Student: Which surface of the target does this binder cover? The target is an integrase from Gammaproteobacteria, and the binder is a nanobody, each numbered sequentially along its chain.

Target: MSKELSLAAENGAEVSELPNGLSFNASTGQWRAQYKGQRITYSTARYGDMAKDLAHSALKRMLAGNFDPVADDLLLKYSWRMDDAATQLGLSLGQLRQWMLTGIVNGKEIRSPKRDVQGVDRISGHELMMAQERLRLE

Starting binder: EVQLLESGGGEVQPGGSLRLSCAASGFTVSSGNMHWYRQAPGKQREWVSTIISVGFTAYAESVKGRFTISRDNAKNTLYLQMSSLRAEDTAVYYCARISGTPDSPLVWGQGTLVTVKP

A model of the two together, with the target as the first chain:
């Protein structure tokens, strides 16, 4: 689901619409975030469509002085127990599962993967990182 | 206002142990990620260990199995327990966290010197 990406592509201003510090290298398939000596890349071969979102999230944290590449690597490296993930996000396990399935948490609609995780014990680090991005924004 | 103060460094024989402490003020050690770095003479500062807010830990390959990062939330203190120390562990050890300013992404303590001597 990439409606926002599709709309940006259709407007014909995509090159000038990427934030300064966010770029894509077609020859390596990598999205890059860079700001004041901070740099990180995410491979589309490994992360697929999420690679751009991961890079953009890193850039936002670089701009805010909150970028921690070691913590990012640690989050992405591990498969997370759902209860540990919920704790990391400041949610109960039930709230996390409800949000992932429905996009609703604390009465607010926040874009989610629309994935039923009732019987799921663990989620990937990239799912956790994207949840952090979306839920911190609202 | 964020301050980090390392202590516990000193001289130790090879194979010995030390526990480093990092007393934190201006924030809660459990609220974010905390790191240990070290800098040997003539070398760049290198990452040693990290604990993230939910308690998961990671270590540089050179220290795995010998060093343990931990924290005491009641004392607002980060620890590095070092064992089986080697000459190459000689360095100034720093604790660190994110700064909130883009120009200097990490805040460091003043460091504590660990010297491993025969």
């Amino acid at each position: 689901m990439s409606k926002e990406l599709s709309l940006a592509a259709e407007n014909g201003a995509e090159v000038s619409e990427l934030p300064n510090g966010l770029s894509f290298n077609a020859s390596t398939g990598q999205w890059r975030a860079q700001y004041k000596g901070q740099r990180i890349t995410y491979s589309t071969a490994r992360y697929g469509d999420m690679a751009k979102d991961l890079a953009h999230s890193a850039l936002k944290r670089m701009l805010a002085g909150n970028f921690d590449p070691v913590a990012d690597d640690l989050l992405l490296k591990y498969s997370w127990r759902m209860d540990d993930a919920a704790t990391q996000l400041g949610l109960s396990l039930g709230q996390l599962r409800q949000w992932m399935l429905t996009g609703i948490v604390n009465g607010k609609e926040i874009r989610s993967p629309k994935r039923d995780v009732q019987g799921v014990d663990r989620i990937s680090g990239h799912e956790l990182m994207m949840a952090q991005e979306r839920l911190r924004l609202e | 206002e964020v301050q980090l103060l390392e202590s516990g460094g000193g001289e130790v024989q090879p194979g010995g142990s030390l526990r480093l402490s990092c007393a934190a003020s201006g924030f809660t050690v459990s609220s974010g990620n905390m790191h240990w770095y070290r800098q040997a003479p003539g070398k760049q500062r290198e990452w040693v260990s990290t604990i993230i807010s939910v308690g998961f830990t990671a270590y540089a390959e050179s220290v795995k199995g010998r060093f343990t990062i931990s924290r005491d939330n009641a004392k607002n203190t980060l620890y590095l327990q070092m064992s089986s120390l080697r000459a190459e562990d000689t360095a100034v050890y720093y604790c660190a966290r994110i700064s909130g300013t883009p120009d200097s992404p990490l805040v460091w303590g003043q460091g504590t010197l660990v010297t491993v001597k025969p």

Tutor: It covers a largely hydrophobic patch formed by the target's V70, A71, L74 and W80, with polar D68 and Q88 at the edges. The binder's CDR2 and nearby residues lie on that patch, while CDR3 reaches the target's G65 loop, K36 and Q38. All structures and outcomes here are a model's predictions, plausible but not verified by measurement.

Student: Start with F56L in CDR2, where the binder's phenylalanine rests against the target's W80. Is it predicted to strengthen or weaken binding?

Tutor: To strengthen it, so this becomes the running best. L56 only grazes the target's L75, and packing elsewhere against V70, L74 and L63 is reduced. The contacts don't explain the gain.

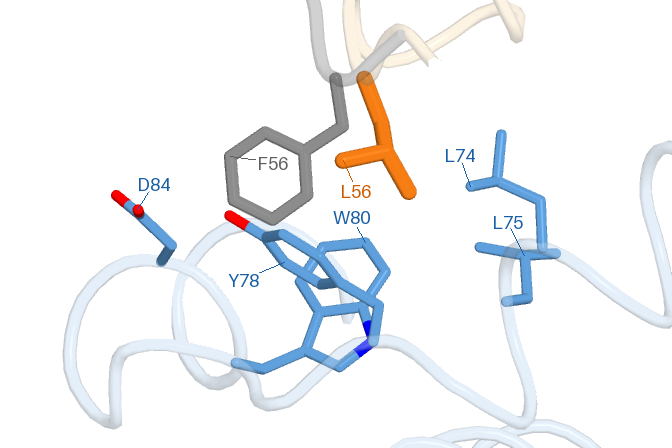
F56L beside the target's L74, L75, Y78 and W80, with the old side chain gray, the new one orange and target residues blue. The close-ups each come from a single predicted structure, whose polar contacts are dashed; the description keeps to bonds found in a majority of the models.

Student: G100T adds a side chain in CDR3, where glycine brushes the target's A64 and G65. Does that design hold on more tightly?

Tutor: Seemingly not; its predicted grip is far looser, and the model cannot place it reliably. A side chain that branches so close to the backbone may prevent a loop shape that glycine allows.

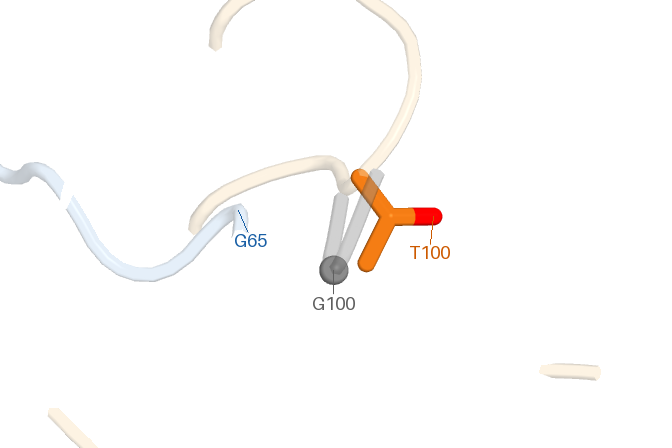
G100T laid onto the earlier design's pose, near the target's G65.

Student: Also in CDR3, I98 lies against the target's N66 and D68. Would you tag I98T better, worse or a tie?

Tutor: Much worse in the prediction, again with no dependable pose. Threonine keeps the branching but is smaller and polar, which suggests that isoleucine's nonpolar bulk matters even beside these polar residues.

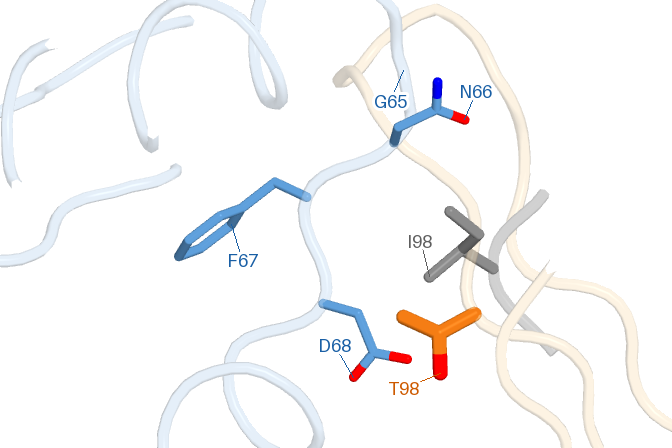
I98T laid onto the earlier design's pose, beside the target's N66, F67 and D68.

Student: L56E puts a negative charge where the binder's leucine grazes the target's L75. Should binding strengthen or weaken?

Tutor: It is predicted to weaken, so leucine stays. The binder shifts, bringing E56 against the target's Y78 and I52 against L74, while its H35 stops packing against V70. A carboxylate is probably costly to hold among such hydrophobic neighbors.

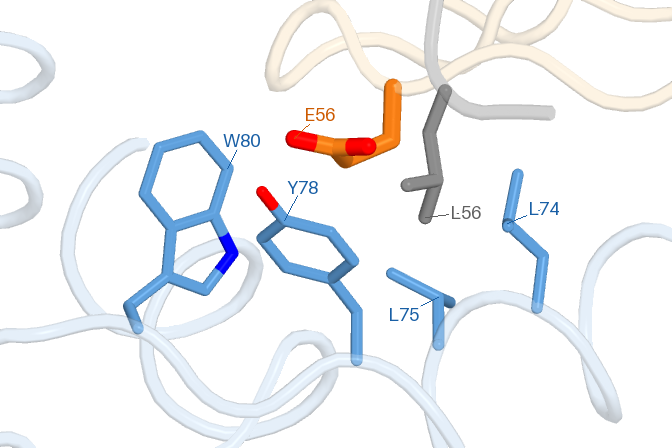
L56E among the target's L74, L75, Y78 and W80.

Student: S53I+T57N+P105K changes two CDR2 residues and one in CDR3, none in stable contact with the target in the running best. Is the hold tighter?

Tutor: The model suggests so, and all three carry forward. I53 lightly meets the target's Q88, while N57 and K105 find no lasting partner. The binder's unchanged S104 now lies against the target's F67. CDR3 may settle better, but no single substitution can take the credit.

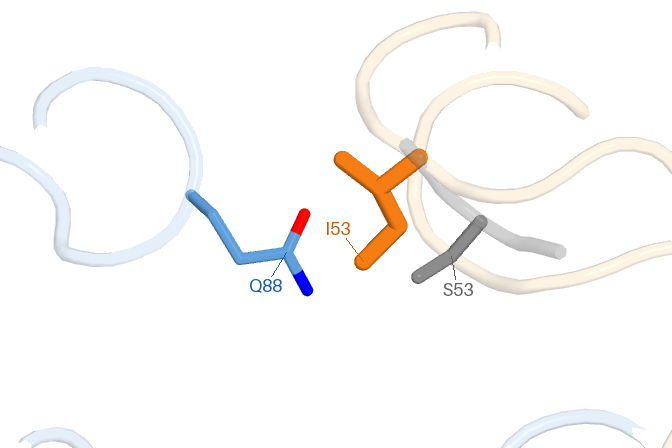
S53I beside the target's Q88.

Student: Take I98F+D103T+S104R in CDR3. I98 covers the target's N66, F67 and D68, and D103 skims Q38. S104 hydrogen-bonds to Q38 and the F67 backbone, nestling against G65 and F67. Better, worse or a tie?

Tutor: Worse, as modelled, so it is set aside. The pose moves, with F98 on the target's D68, P69 and V70, T103 out of contact, and R104 against Q38 without serine's hydrogen bonds. CDR2 also loses packing on W80 and Y78. The larger side chains may push the binder out of place, though their effects can't be separated.

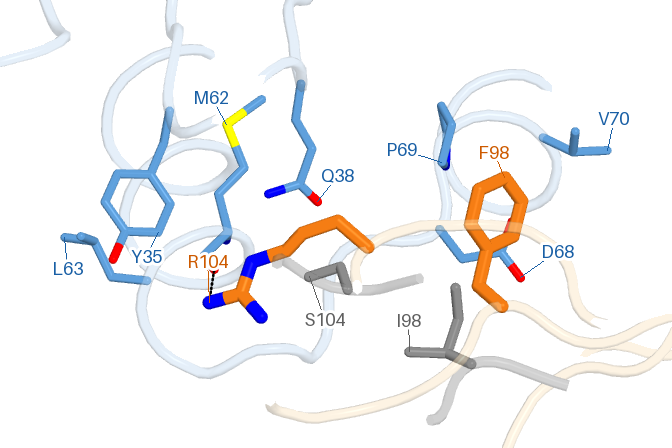
S104R and I98F with the target's Q38, D68, P69 and V70.

Student: I98L+D103E is more conservative, changing the isoleucine on the target's N66 to D68 stretch and the aspartate near Q38. Is stronger or weaker binding expected?

Tutor: Weaker binding is expected. E103 gains a salt bridge with the target's K36 and a backbone hydrogen bond to Q38, but L98 reaches only N66, and the binder's H35 loses its packing on V70. Leucine may fit this loop less well, although neither substitution is isolated.

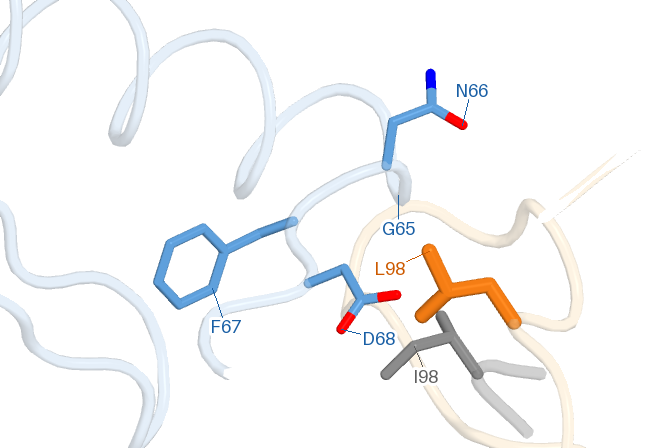
I98L beside the target's N66, F67 and D68.

Student: In CDR1, N33 hydrogen-bonds to the target's D68 and rests on A71. Does N33L+G100T+D103E, which also alters the light CDR3 contacts with A64, G65 and Q38, grip more tightly?

Tutor: No, the computed grip is far weaker, and no trustworthy pose emerges. G100T already does that alone, so this says little about the other two.

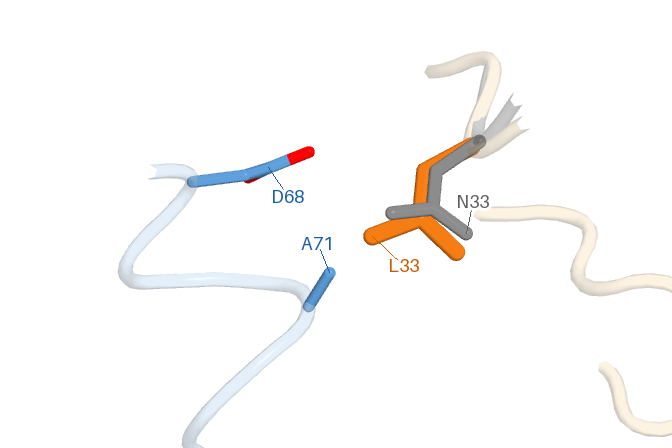
N33L laid onto the earlier design's pose, near the target's D68 and A71.

Student: In CDR2, I52 only just reaches the target's A71, L74 and L75. How would you tag I52L?

Tutor: Worse, by prediction, and it isn't kept. L52 actually sits more firmly against A71 and L75, so its contacts offer no clear reason.

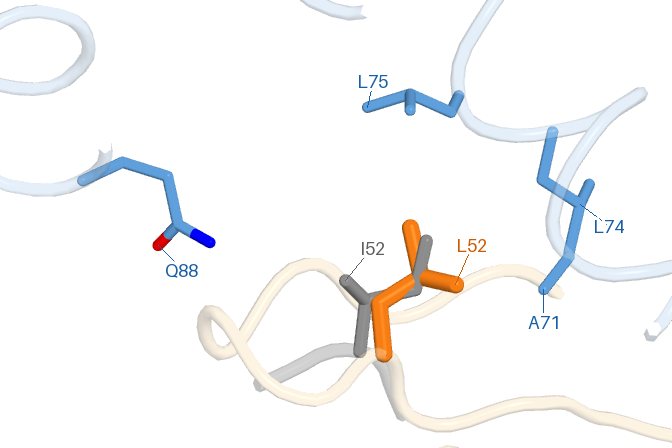
I52L among the target's A71, L74, L75 and Q88.

Student: V29I+S104R changes a CDR1 valine with no regular target contact, and the serine bonded to the target's Q38 and F67 backbone. Does predicted binding strengthen or weaken?

Tutor: It is predicted to weaken greatly. I29 stays out of contact, R104 merely brushes Q38 and F67, and the binder's V54 loses its packing on W80 and Q88. Both designs containing R104 lose serine's hydrogen bonds, making it the likelier cause, but V29I could contribute.

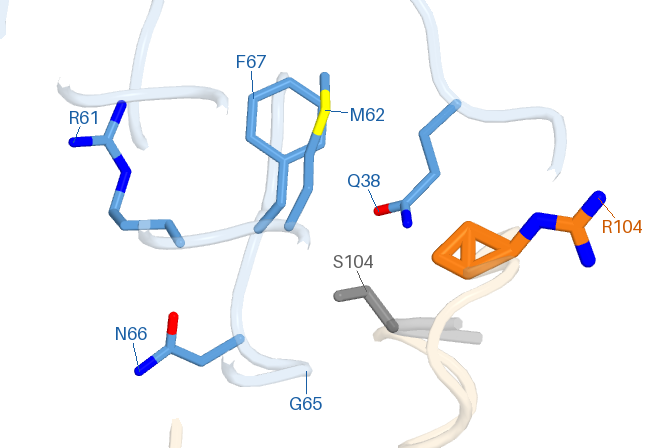
S104R near the target's Q38, G65 and F67.

Student: D103L removes the binder's charge at that slight contact with the target's Q38. Does it hold more tightly?

Tutor: Seemingly not; the modelled grip stays similar, and the running best keeps D103. L103 lies against the target's K36. Apparently the negative charge is dispensable here.

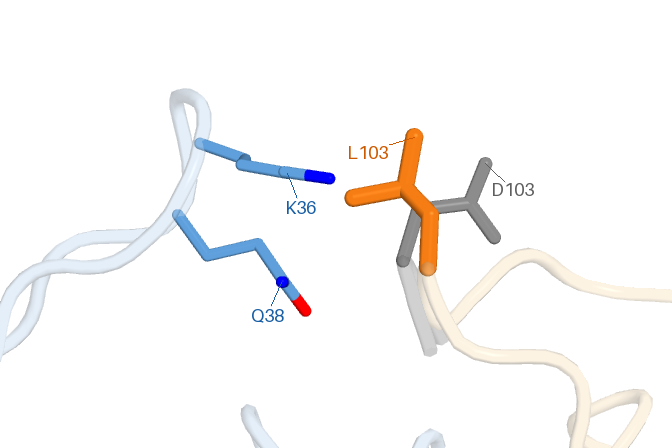
D103L beside the target's K36 and Q38.

Student: G100Y puts a ring where the binder's glycine skims the target's A64 and G65. Better, worse or a tie?

Tutor: Predicted worse. Y100 makes only glancing contact with G65 and N66, while the binder's V54, L56 and S104 lose packing on W80, Y78 and F67, respectively. Tyrosine costs less than the smaller threonine did in an earlier design, so backbone freedom may matter more than size.

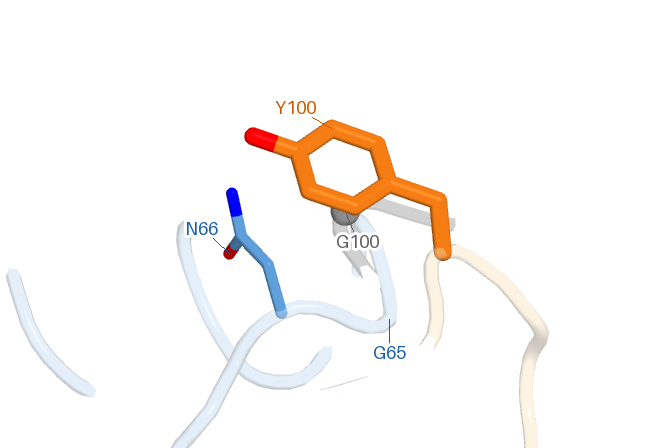
G100Y beside the target's G65 and N66.

Student: What about N33L alone, replacing the asparagine that bonds to the target's D68 and touches A71? Stronger or weaker?

Tutor: Far weaker binding is predicted, with no reliable placement of the binder. Leucine is similar in size but its side chain cannot hydrogen-bond, so the polar amide is probably what counts.

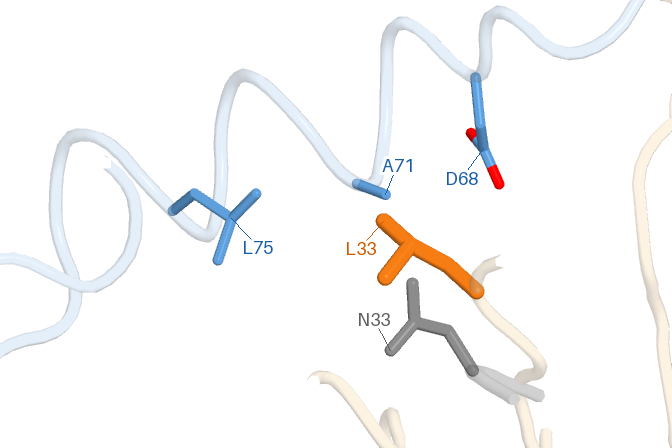
N33L with the target's D68, A71 and L75.

Student: N33Y+L56I+P102S changes that same asparagine, along with L56, now against the target's Y78 and W80, and CDR3's P102, which brushes Y35, Q38, M62 and G65. Is the grip any tighter?

Tutor: No, it loosens sharply in the model. Y33 lies on the target's D68, A71 and L75 and hydrogen-bonds to D72, I56 meets W80 and L128, and S102 meets K36. The binder's S104 stops packing on F67. Tyrosine may be too large to stand in for asparagine, but any of the three could be responsible.

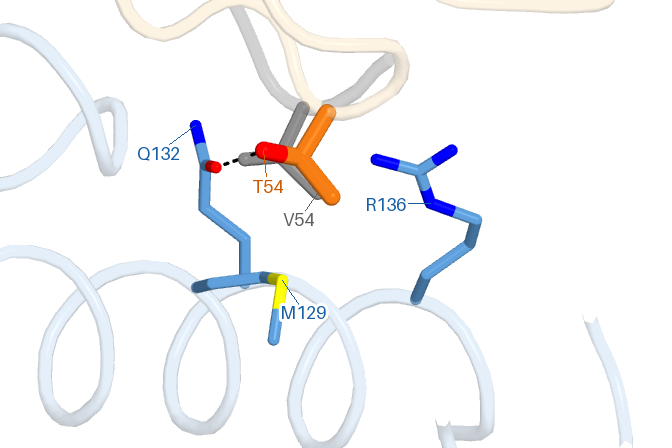
N33Y among the target's D68, A71, D72 and L75.

Student: In CDR2, V54 sits against the target's W80 and Q88. Which tag does V54T get?

Tutor: Worse, as computed, so valine stays. T54 instead touches and hydrogen-bonds to the target's Q132, and the binder's S104 loses its F67 packing. The shapes are similar, so the hydroxyl probably favors a polar partner over the tryptophan.

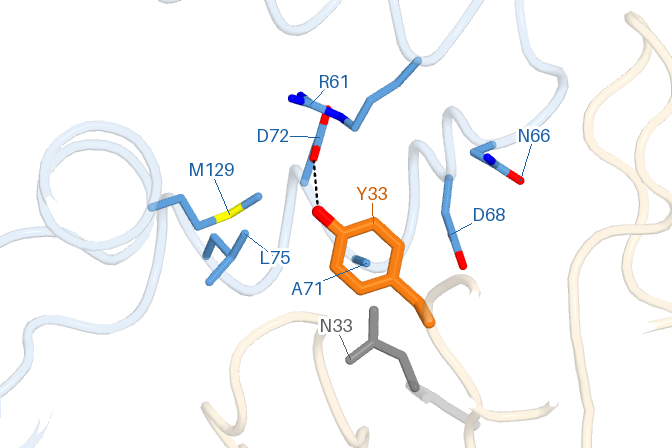
V54T with the old binder laid onto the new pose, near the target's M129, Q132 and R136.

Student: N57T restores the starting threonine in CDR2, where asparagine has no lasting target contact. Is that predicted to strengthen or weaken binding?

Tutor: To strengthen it, giving a new running best. T57 has no lasting contact either, but the binder's I52 gains packing on W80 and Q88, and its N33 switches its hydrogen bond from D68 to Q88. The binder's V54 loses packing on Q88, and its S104 loses the bond to Q38. The effect is presumably indirect, perhaps through threonine's preference for an extended backbone.

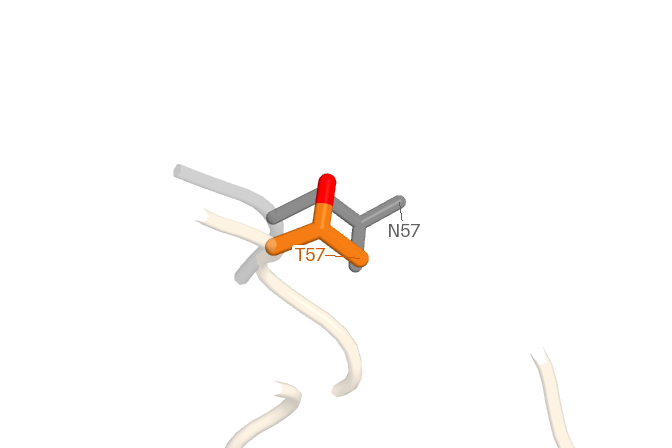
N57T, with no target residue close enough to be drawn.

Student: In CDR2, T50 grazes the target's V70 and L74, and I52 now lies against L74, W80 and Q88. Does T50L+I52L hold on more tightly?

Tutor: Seemingly yes; predicted binding improves, and both are kept. L50 presses against V70, A71 and L74, and L52 against A71, L74 and W80, probably covering the hydrophobic patch more fully. I52L alone was unfavorable, so either L50 outweighs it or its value depends on neighbors such as L50 and T57.

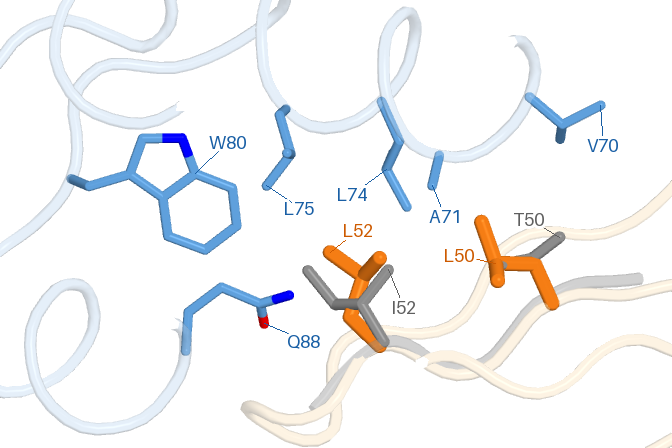
I52L and T50L beside the target's V70, A71, L74 and W80.

Student: Which design is best overall?

Tutor: That one, which is predicted to bind far better than the start and differs from it by T50L+I52L+S53I+F56L+P105K.

Final binder: EVQLLESGGGEVQPGGSLRLSCAASGFTVSSGNMHWYRQAPGKQREWVSLILIVGLTAYAESVKGRFTISRDNAKNTLYLQMSSLRAEDTAVYYCARISGTPDSKLVWGQGTLVTVKP

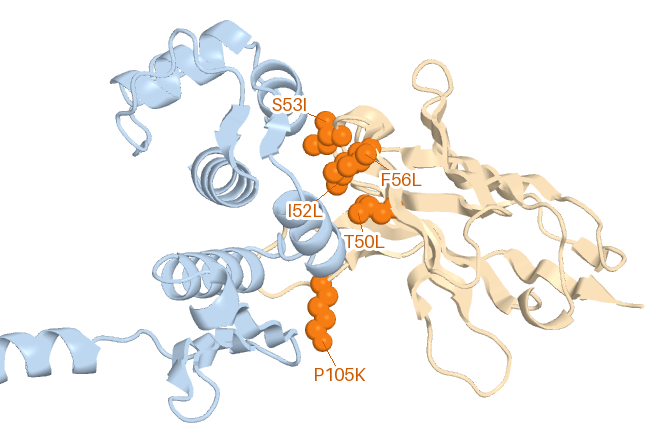
The whole final complex, with the target pale blue, the binder pale orange and side chains that differ from the start as orange spheres.

Student: So what does this target want from a binder?

Tutor: The predictions favor aliphatic side chains over the hydrophobic patch. The binder's L50, L52, V54 and L56 together cover the target's V70, A71, L74, Y78 and W80, supported by the binder's W47 and A58. At the edges they favor hydrogen bonds, from the binder's H35 to D68, and from its compact N33 amide and CDR2 backbone to Q88.

In CDR3, they favor isoleucine at 98 against the target's N66 and D68, glycine at 100 for a backbone bond to G65, and probably a small polar residue at 104. The binder's D103 ends up in a salt bridge with K36, though leucine served about as well earlier.

They argue against leucine at binder position 33, threonine at 54 or 98, glutamate at 56, and threonine or tyrosine at 100. With less certainty, they also disfavor bulky residues at 33 and 104.